Student: The target is an FkbM family methyltransferase: MHWTIYEAFDYGEYKSLSVKDRVVVDVGAFVGDSAIYFALKGADKVIALEPHPEAYKEMLENIRLNKLENVIVPINAGLASRRGKICIERVDVERTIGTYHRPSSDGEIIALCLGELINKYGIDSNGALKLDCEGCEYDVILNDYAHVKLFDEIILECHSNVGGKPSELLKVLSRDYRCKIVKKHERTWTIHCVRK

The starting nanobody is: QVQLVESGGGVVQAGGSLRLSCAASGSTSGIFKMAWYRQAPGNVRRLVAAIGVFSGTPNYEDSVRGRFTISRDNAENTVSLQMNSLKPEDTAIYYCNVIRLRRSRSIIYESWGQGTQVTVSS

Folding the sequences together gives this model.
């Protein structure tokens, strides 16, 4: 059993999300760290999206080593308000001079939408949503709220200058949720929302 | 930025051993893969060994399998390469490489060390 992934990450902000016996949609799963955390906390199923192929490959290995293939469904995709494509990029930091970065394309990957995930996995009103995708949270919440509001509990991480303002997200979410800011760090806000 | 410092290179007789070490510092958050590459004179830089930071799963170039061992030390930002049964063909500059991802972004950041010379004499 490979428990090092727990020791490498502070899951303090994700403790707020109640996952036991729920289907969790984990957007921005990275190397599977949050998905494994949710599975071990008793989630019935974790739908884990990570768009970058190299991080996704590590997620697959971490799931296998922890024997969680029966709980975690890994998907090499991003999330958006509508099905589409996103670019995968690489930055060679040794070649950066001054403030200029020269990213290069590593191809494209599918962005899925919440509607197709809800339908495919039979996600009911007891589902939980984790959004940590540096900008997709604005697109999804503002442009696909009809599906966002179907989740019982939401935790999201958003940047104040990527895709919009956190206050815009709070205004929309407050229609149906009681929301708390559980962490602020630099330009990043972690917001936890529970259905009224 | 990630800053990588290699050490442990040198001159050794065929059949001997060396241990390379690479310490990562600076913006190390999100590193998920660490590797050693090598470049012999007149050749392209080629992968020698890589290790998943969280999985601990190594992979090796065929010519070094069974002789070299990549490992990550308990200090999470250090990767080592134990090189046993060295051959003259292993002579090269060895480079440390790390790949990191900002969480949830589709952009990876790749960093390289300056390289350390390994010379294996007959």
């Amino acid at each position: 059993m490979h428990w090092t992934i727990y020791e490498a990450f502070d899951y303090g902000e994700y403790k707020s999300l109640s996952v036991k016996d729920r289907v969790v949609v984990d957007v921005g799963a990275f190397v599977g760290d949050s998905a494994i955390y949710f599975a071990l906390k008793g989630a019935d199923k974790v739908i884990a999206l990570e768009p970058h192929p190299e991080a996704y490959k590590e997620m697959l290995e971490n799931i296998r080593l922890n024997k969680l293939e029966n709980v975690i469904v890994p998907i090499n995709a991003g999330l958006a308000s509508r099905r589409g494509k996103i670019c995968i990029e690489r930055v060679d930091v040794e070649r950066t001079i001054g403030t200029y970065h020269r990213p290069s394309s590593d191809g494209e990957i599918i962005a899925l939408c919440l509607g197709e995930l809800i339908n495919k996995y039979g996600i009911d009103s007891n589902g939980a949503l984790k959004l940590d995708c540096e900008g997709c949270e604005y697109d999804v919440i503002l442009n696909d709220y009809a599906h966002v509001k179907l989740f019982d509990e939401i935790i999201l991480e958003c940047h104040s200058n990527v895709g919009g303002k956190p206050s815009e997200l709070l205004k929309v979410l407050s229609r149906d949720y009681r929301c708390k800011i559980v962490k602020k760090h630099e330009r990043t806000w972690t917001i936890h929302c529970v259905r009224k | 930025q990630v800053q990588l410092v290699e050490s442990g290179g040198g001159v050794v007789q065929a059949g001997g051993s060396l241990r390379l070490s690479c310490a990562a510092s600076g913006s190390t958050s999100g590193i998920f893969k660490m590797a050693w590459y090598r470049q012999a004179p007149g050749n392209v830089r080629r992968l020698v060994a890589a290790i998943g930071v969280f999985s601990g799963t190594p992979n090796y170039e065929d010519s070094v399998r069974g002789r070299f061992t990549i490992s990550r030390d308990n200090a999470e930002n250090t990767v080592s390469l134990q090189m046993n049964s060295l051959k003259p063909e292993d002579t090269a500059i060895y480079y440390c490489n790390v790949i990191r991802l900002r969480r949830s972004r589709s952009i990876i950041y790749e960093s390289w060390g300056q390289g350390t010379q390994v010379t294996v004499s007959s």

Tutor: All structures and changes in binding here are predictions, not measurements.

Student: In the nanobody, Ser55 hydrogen-bonds to target Glu58 and Asn62, and Ile108 rests against target His52 and Arg90. Is S55G+I108T predicted to bind less well than the starting sequence?

Tutor: Yes, weaker binding is predicted. The mutant has no reliably modelled position on the target, and neither mutation can be singled out.

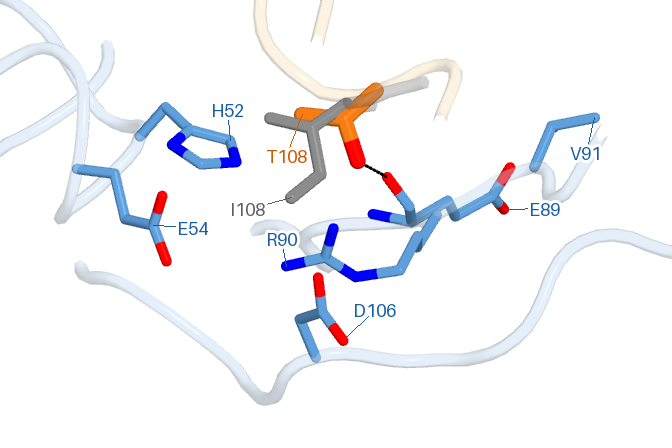
I108T near target His52 and Arg90, with the old side chain gray, the new one orange and target residues blue. These views use one predicted model apiece and draw its polar contacts as dashes; the text goes by what most predictions agree on, which may be fewer bonds.

Student: Binder Ser111 only grazes target Val93. Is binding lost with S111K?

Tutor: Yes, predicted binding declines. The complex is uncertain, and so slight a contact doesn't explain the loss.

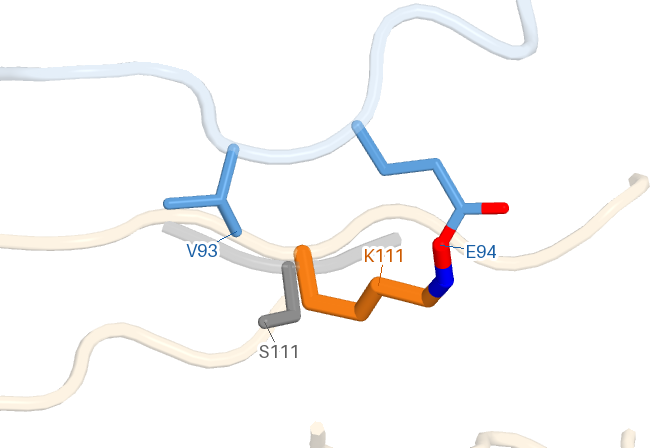
S111K beside target Val93 and Glu94.

Student: Binder Phe32 nestles among target Phe30, Val31, Glu54 and Ala55, while binder Ile107 touches target Glu89. Does F32M+I107W weaken or strengthen binding?

Tutor: It weakens predicted binding, leaving no dependable placement. Methionine may fill the ring's space poorly, or tryptophan may be too bulky.

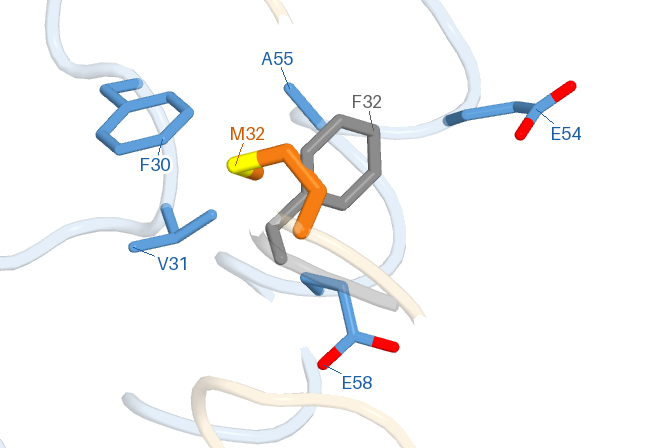
F32M overlaid on the parent's pose, near target Phe30, Val31 and Ala55.

Student: Which way does I107Y alone, beside target Glu89, shift affinity?

Tutor: Downward, by prediction. The geometry is unresolved, but a large aromatic ring may suit this acidic neighbor poorly.

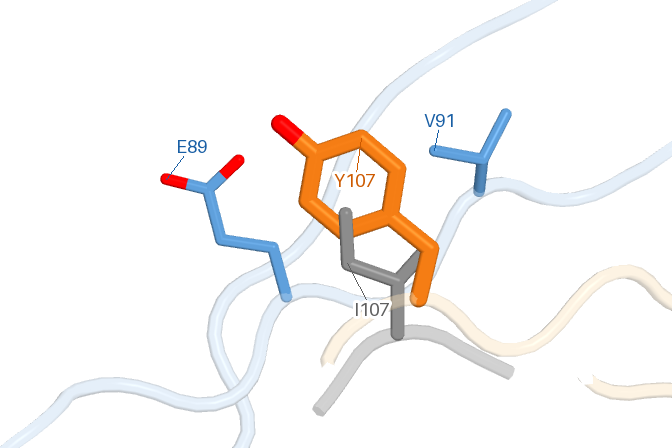
I107Y beside target Glu89 and Val91.

Student: Binder Phe54 touches target Ile5, Ala8, Phe9 and Val31, sharing the last with binder Phe32. Would F32S+F54L be expected to bind less well than the parent sequence?

Tutor: Yes, weaker binding is expected, with no clear docking arrangement. Removing both rings probably sacrifices hydrophobic packing.

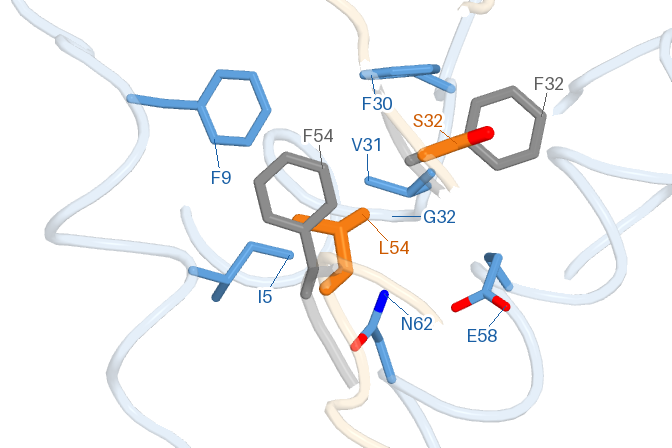
F32S+F54L overlaid on the parent's pose, near target Ile5, Phe9, Phe30 and Val31.

Student: In CDR3, Arg105 just brushes target Glu50 and His52. Is binding lost with R105S?

Tutor: No, a large gain is predicted, and this becomes the parent sequence. The serine only skims target His52 and Glu134, but binder Arg103 gains packing against target Phe30. Shedding a long, charged side chain may let the loop settle.

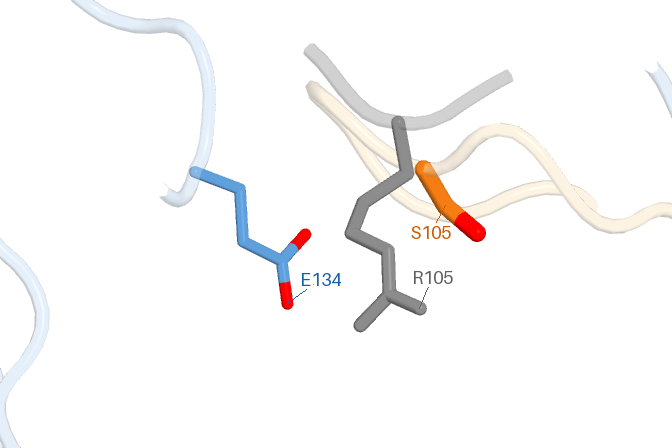
R105S beside target Glu134.

Student: That Arg103 also forms a salt bridge with target Asp33. Does R103F weaken or strengthen binding?

Tutor: It greatly weakens predicted binding, and no convincing complex emerges. The acidic site probably needs a positive charge, which phenylalanine cannot supply.

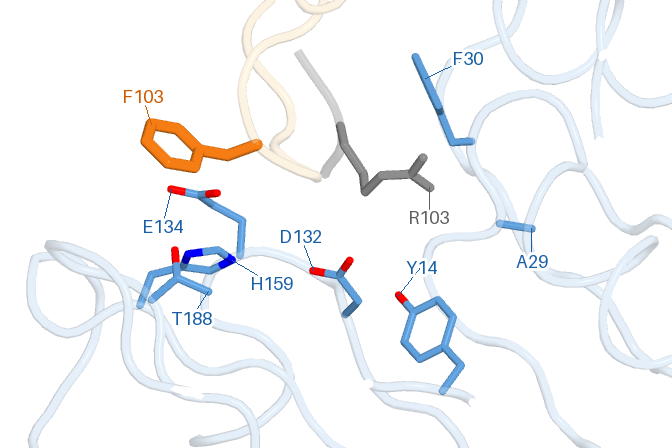
R103F among target Tyr14, Phe30 and Asp132.

Student: Binder Phe32 now also touches target Glu58, and binder Tyr109 leans on target Val91. Which way does F32Y+Y109F shift affinity?

Tutor: Sharply downward, by prediction, with no trustworthy structure. The hydroxyl added at position 32 may fit badly, though the mutations aren't separated here.

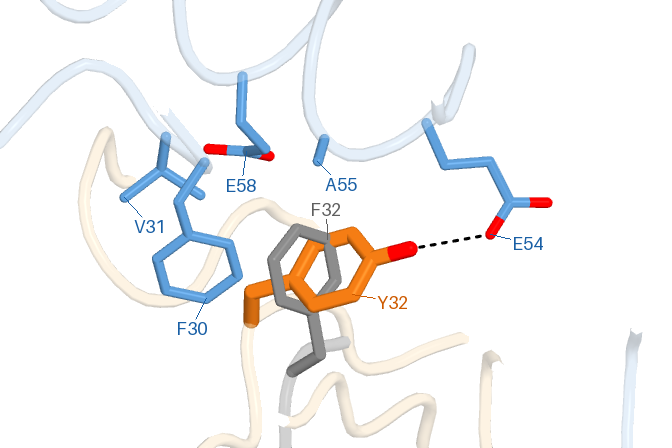
F32Y among target Phe30, Val31, Glu54 and Glu58.

Student: Binder Ser105 skims target His52 and Glu134, and binder Tyr109 still meets target Val91. Is weaker binding predicted for S105N+Y109F?

Tutor: Yes, much weaker binding is predicted, and the new contacts are uncertain. Asparagine may be too large, but Y109F, shared with the previous mutant, could also contribute.

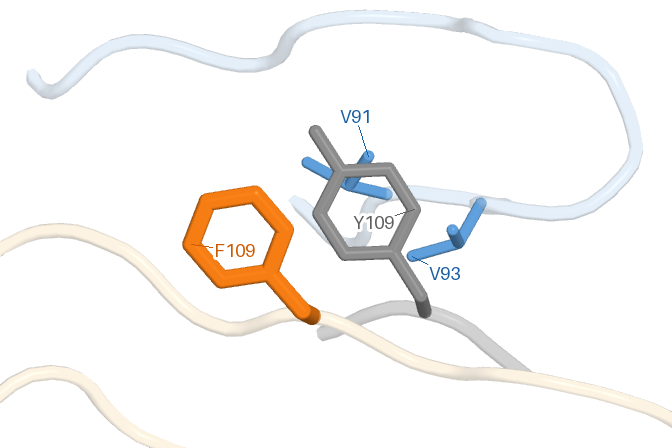
Y109F beside target Val91 and Val93.

Student: Binder Leu101 lies against target Phe30 and His52, and binder Ile107 against target Glu89. Is binding lost with L101G+I107R?

Tutor: No, predicted binding improves, and both mutations are kept. The glycine hardly reaches target Phe30, while the arginine forms a salt bridge with target Glu89 and touches target Val91 and Pro103. Charge pairing plausibly helps, as might the room glycine leaves.

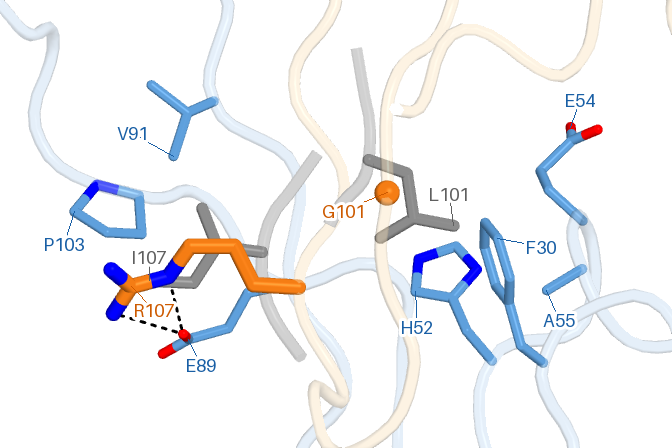
L101G+I107R near target Phe30, His52, Glu89 and Val91.

Student: Binder Ser104 sits against target Asp132, Cys133 and Glu134, and binder Tyr109 against target Val91 and Tyr100. Does S104G+Y109F weaken or strengthen binding?

Tutor: It strengthens predicted binding, giving a new parent sequence. The glycine's backbone hydrogen-bonds to target Glu50, and binder Arg103 gains a bond to the backbone of target Gly28. Phenylalanine keeps tyrosine's contacts, so Y109F appears tolerated here, while glycine's flexibility may seat the loop better.

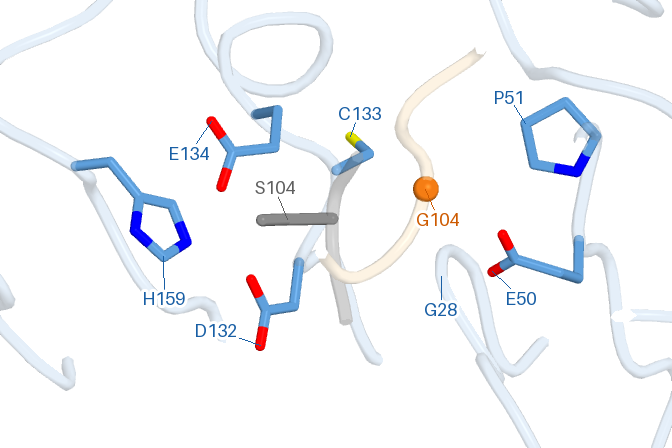
S104G near target Gly28, Glu50 and Asp132.

Student: Binder Ser105 now rests on target Glu134. Predict the direction in which S105K shifts affinity.

Tutor: Downward; affinity is expected to drop. Lysine gains a salt bridge with target Glu134, but binder Arg103 loses hydrogen bonds to target Gly28 and Ser34. A long side chain here again seems to disturb its neighbors.

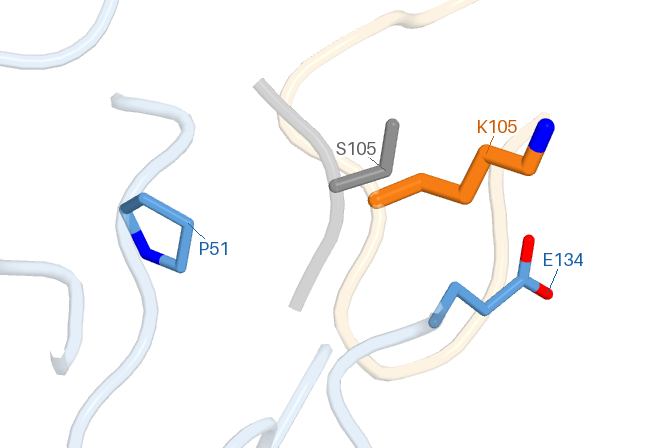
S105K beside target Pro51 and Glu134.

Student: Binder Lys33 forms a salt bridge with target Glu54, and binder Arg102 touches target Glu134. Would K33H+R102Y be expected to bind less well?

Tutor: Yes, far weaker binding is expected. Histidine touches target Glu54 without the bridge, and tyrosine merely grazes target Phe30. Removing positive charges from an acidic surface is the likely cost, and binder Arg103 loses hydrogen bonds too.

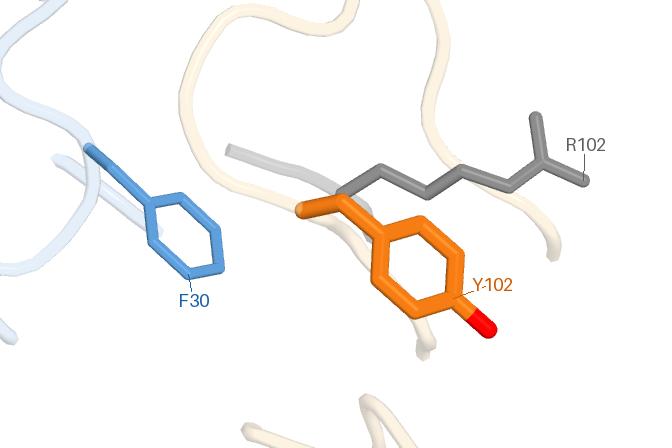
R102Y near target Phe30, with the parent overlaid on the mutant's pose.

Student: Binder Ser106 touches target Ile88 and bonds to the backbones of target Cys87 and Glu89, while binder Arg102 still meets target Glu134. Is binding lost with R102K+S106G?

Tutor: No, it's predicted to be roughly preserved, and the parent sequence stays. Lysine still touches target Glu134, and glycine retains the backbone bond to target Glu89, suggesting that the serine side chain is dispensable.

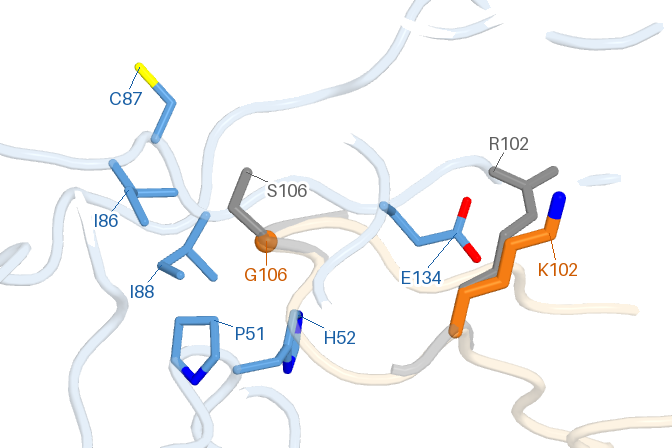
R102K+S106G near target Cys87, Ile88 and Glu134.

Student: Binder Thr57 hydrogen-bonds to target Glu61, as the backbone of binder Gly104 does to target Glu50. Does T57V+G104S weaken or strengthen binding?

Tutor: It weakens predicted binding. Valine touches target Glu61 but lacks the bonding hydroxyl. Serine returns to target Asp132 and Cys133, and binder Arg103 loses its hold on target Gly28. Either mutation could be responsible.

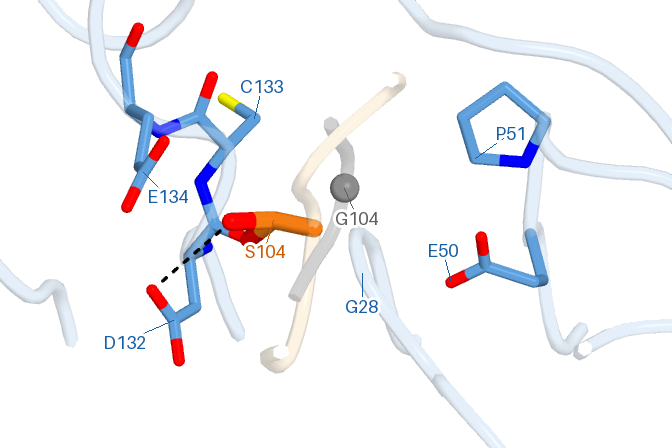
G104S near target Glu50, Asp132 and Cys133.

Student: Binder Phe109 lies against target Val91 and Tyr100. Which way does F109N shift affinity?

Tutor: Neither way; predicted affinity is about the same, so the parent sequence stands. Asparagine touches target Val93 instead, suggesting that the ring isn't essential.

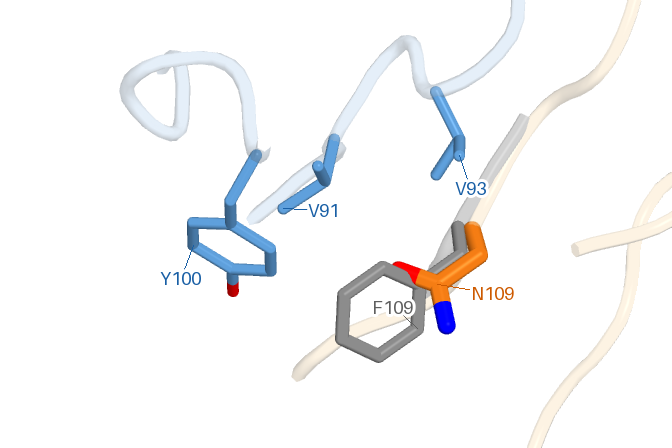
F109N among target Val91, Val93 and Tyr100.

Student: Binder Gly101 scarcely contacts target Phe30. Is G101R predicted to bind less well than the parent sequence?

Tutor: Yes, much weaker binding is predicted. Arginine reaches target Phe30 and His52 and forms a salt bridge with target Glu50, yet binder Arg102 and Arg103 both lose contacts. Its bulk probably displaces the loop.

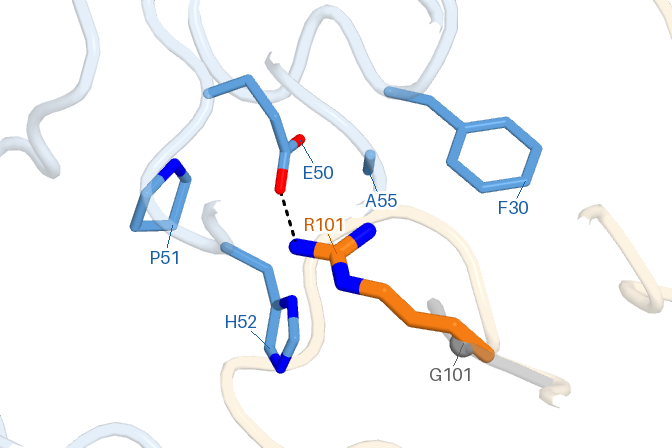
G101R among target Phe30, Glu50 and His52.

Student: Which design comes out best overall?

Tutor: The one carrying L101G+S104G+R105S+I107R+Y109F, which has a confidently modelled interface and is predicted to bind far better than the start: QVQLVESGGGVVQAGGSLRLSCAASGSTSGIFKMAWYRQAPGNVRRLVAAIGVFSGTPNYEDSVRGRFTISRDNAENTVSLQMNSLKPEDTAIYYCNVIRGRRGSSRIFESWGQGTQVTVSS

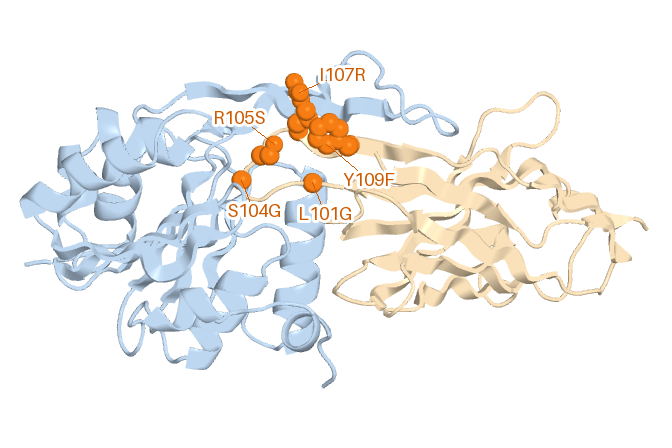
The final complex, with the target pale blue, the binder pale orange and side chains that differ from the start as orange spheres.

Student: What does this target want from a binder?

Tutor: The predictions favor well-placed positive charges: binder Arg103 at target Asp33 and Asp132, binder Arg107 at target Glu89, and probably binder Lys33 at target Glu54. They also favor keeping binder Phe32 and Phe54 on the hydrophobic patch around target Val31, and the hydroxyls of binder Ser55 and Thr57 beside target Glu58 and Glu61.

Binder residues 106, 108 and 110 pair through their backbones with the target strand from Glu89 to Val93, and the side chains at binder positions 106 and 109 appear replaceable.

Finally, the predictions favor a compact CDR3, with glycine at 101 and 104 and serine at 105, although both glycines arrive in double mutants. They disfavor aromatics at 103 and 107, and long, positive side chains at 101 or 105, where even a new salt bridge seems not to repay disturbing binder Arg103.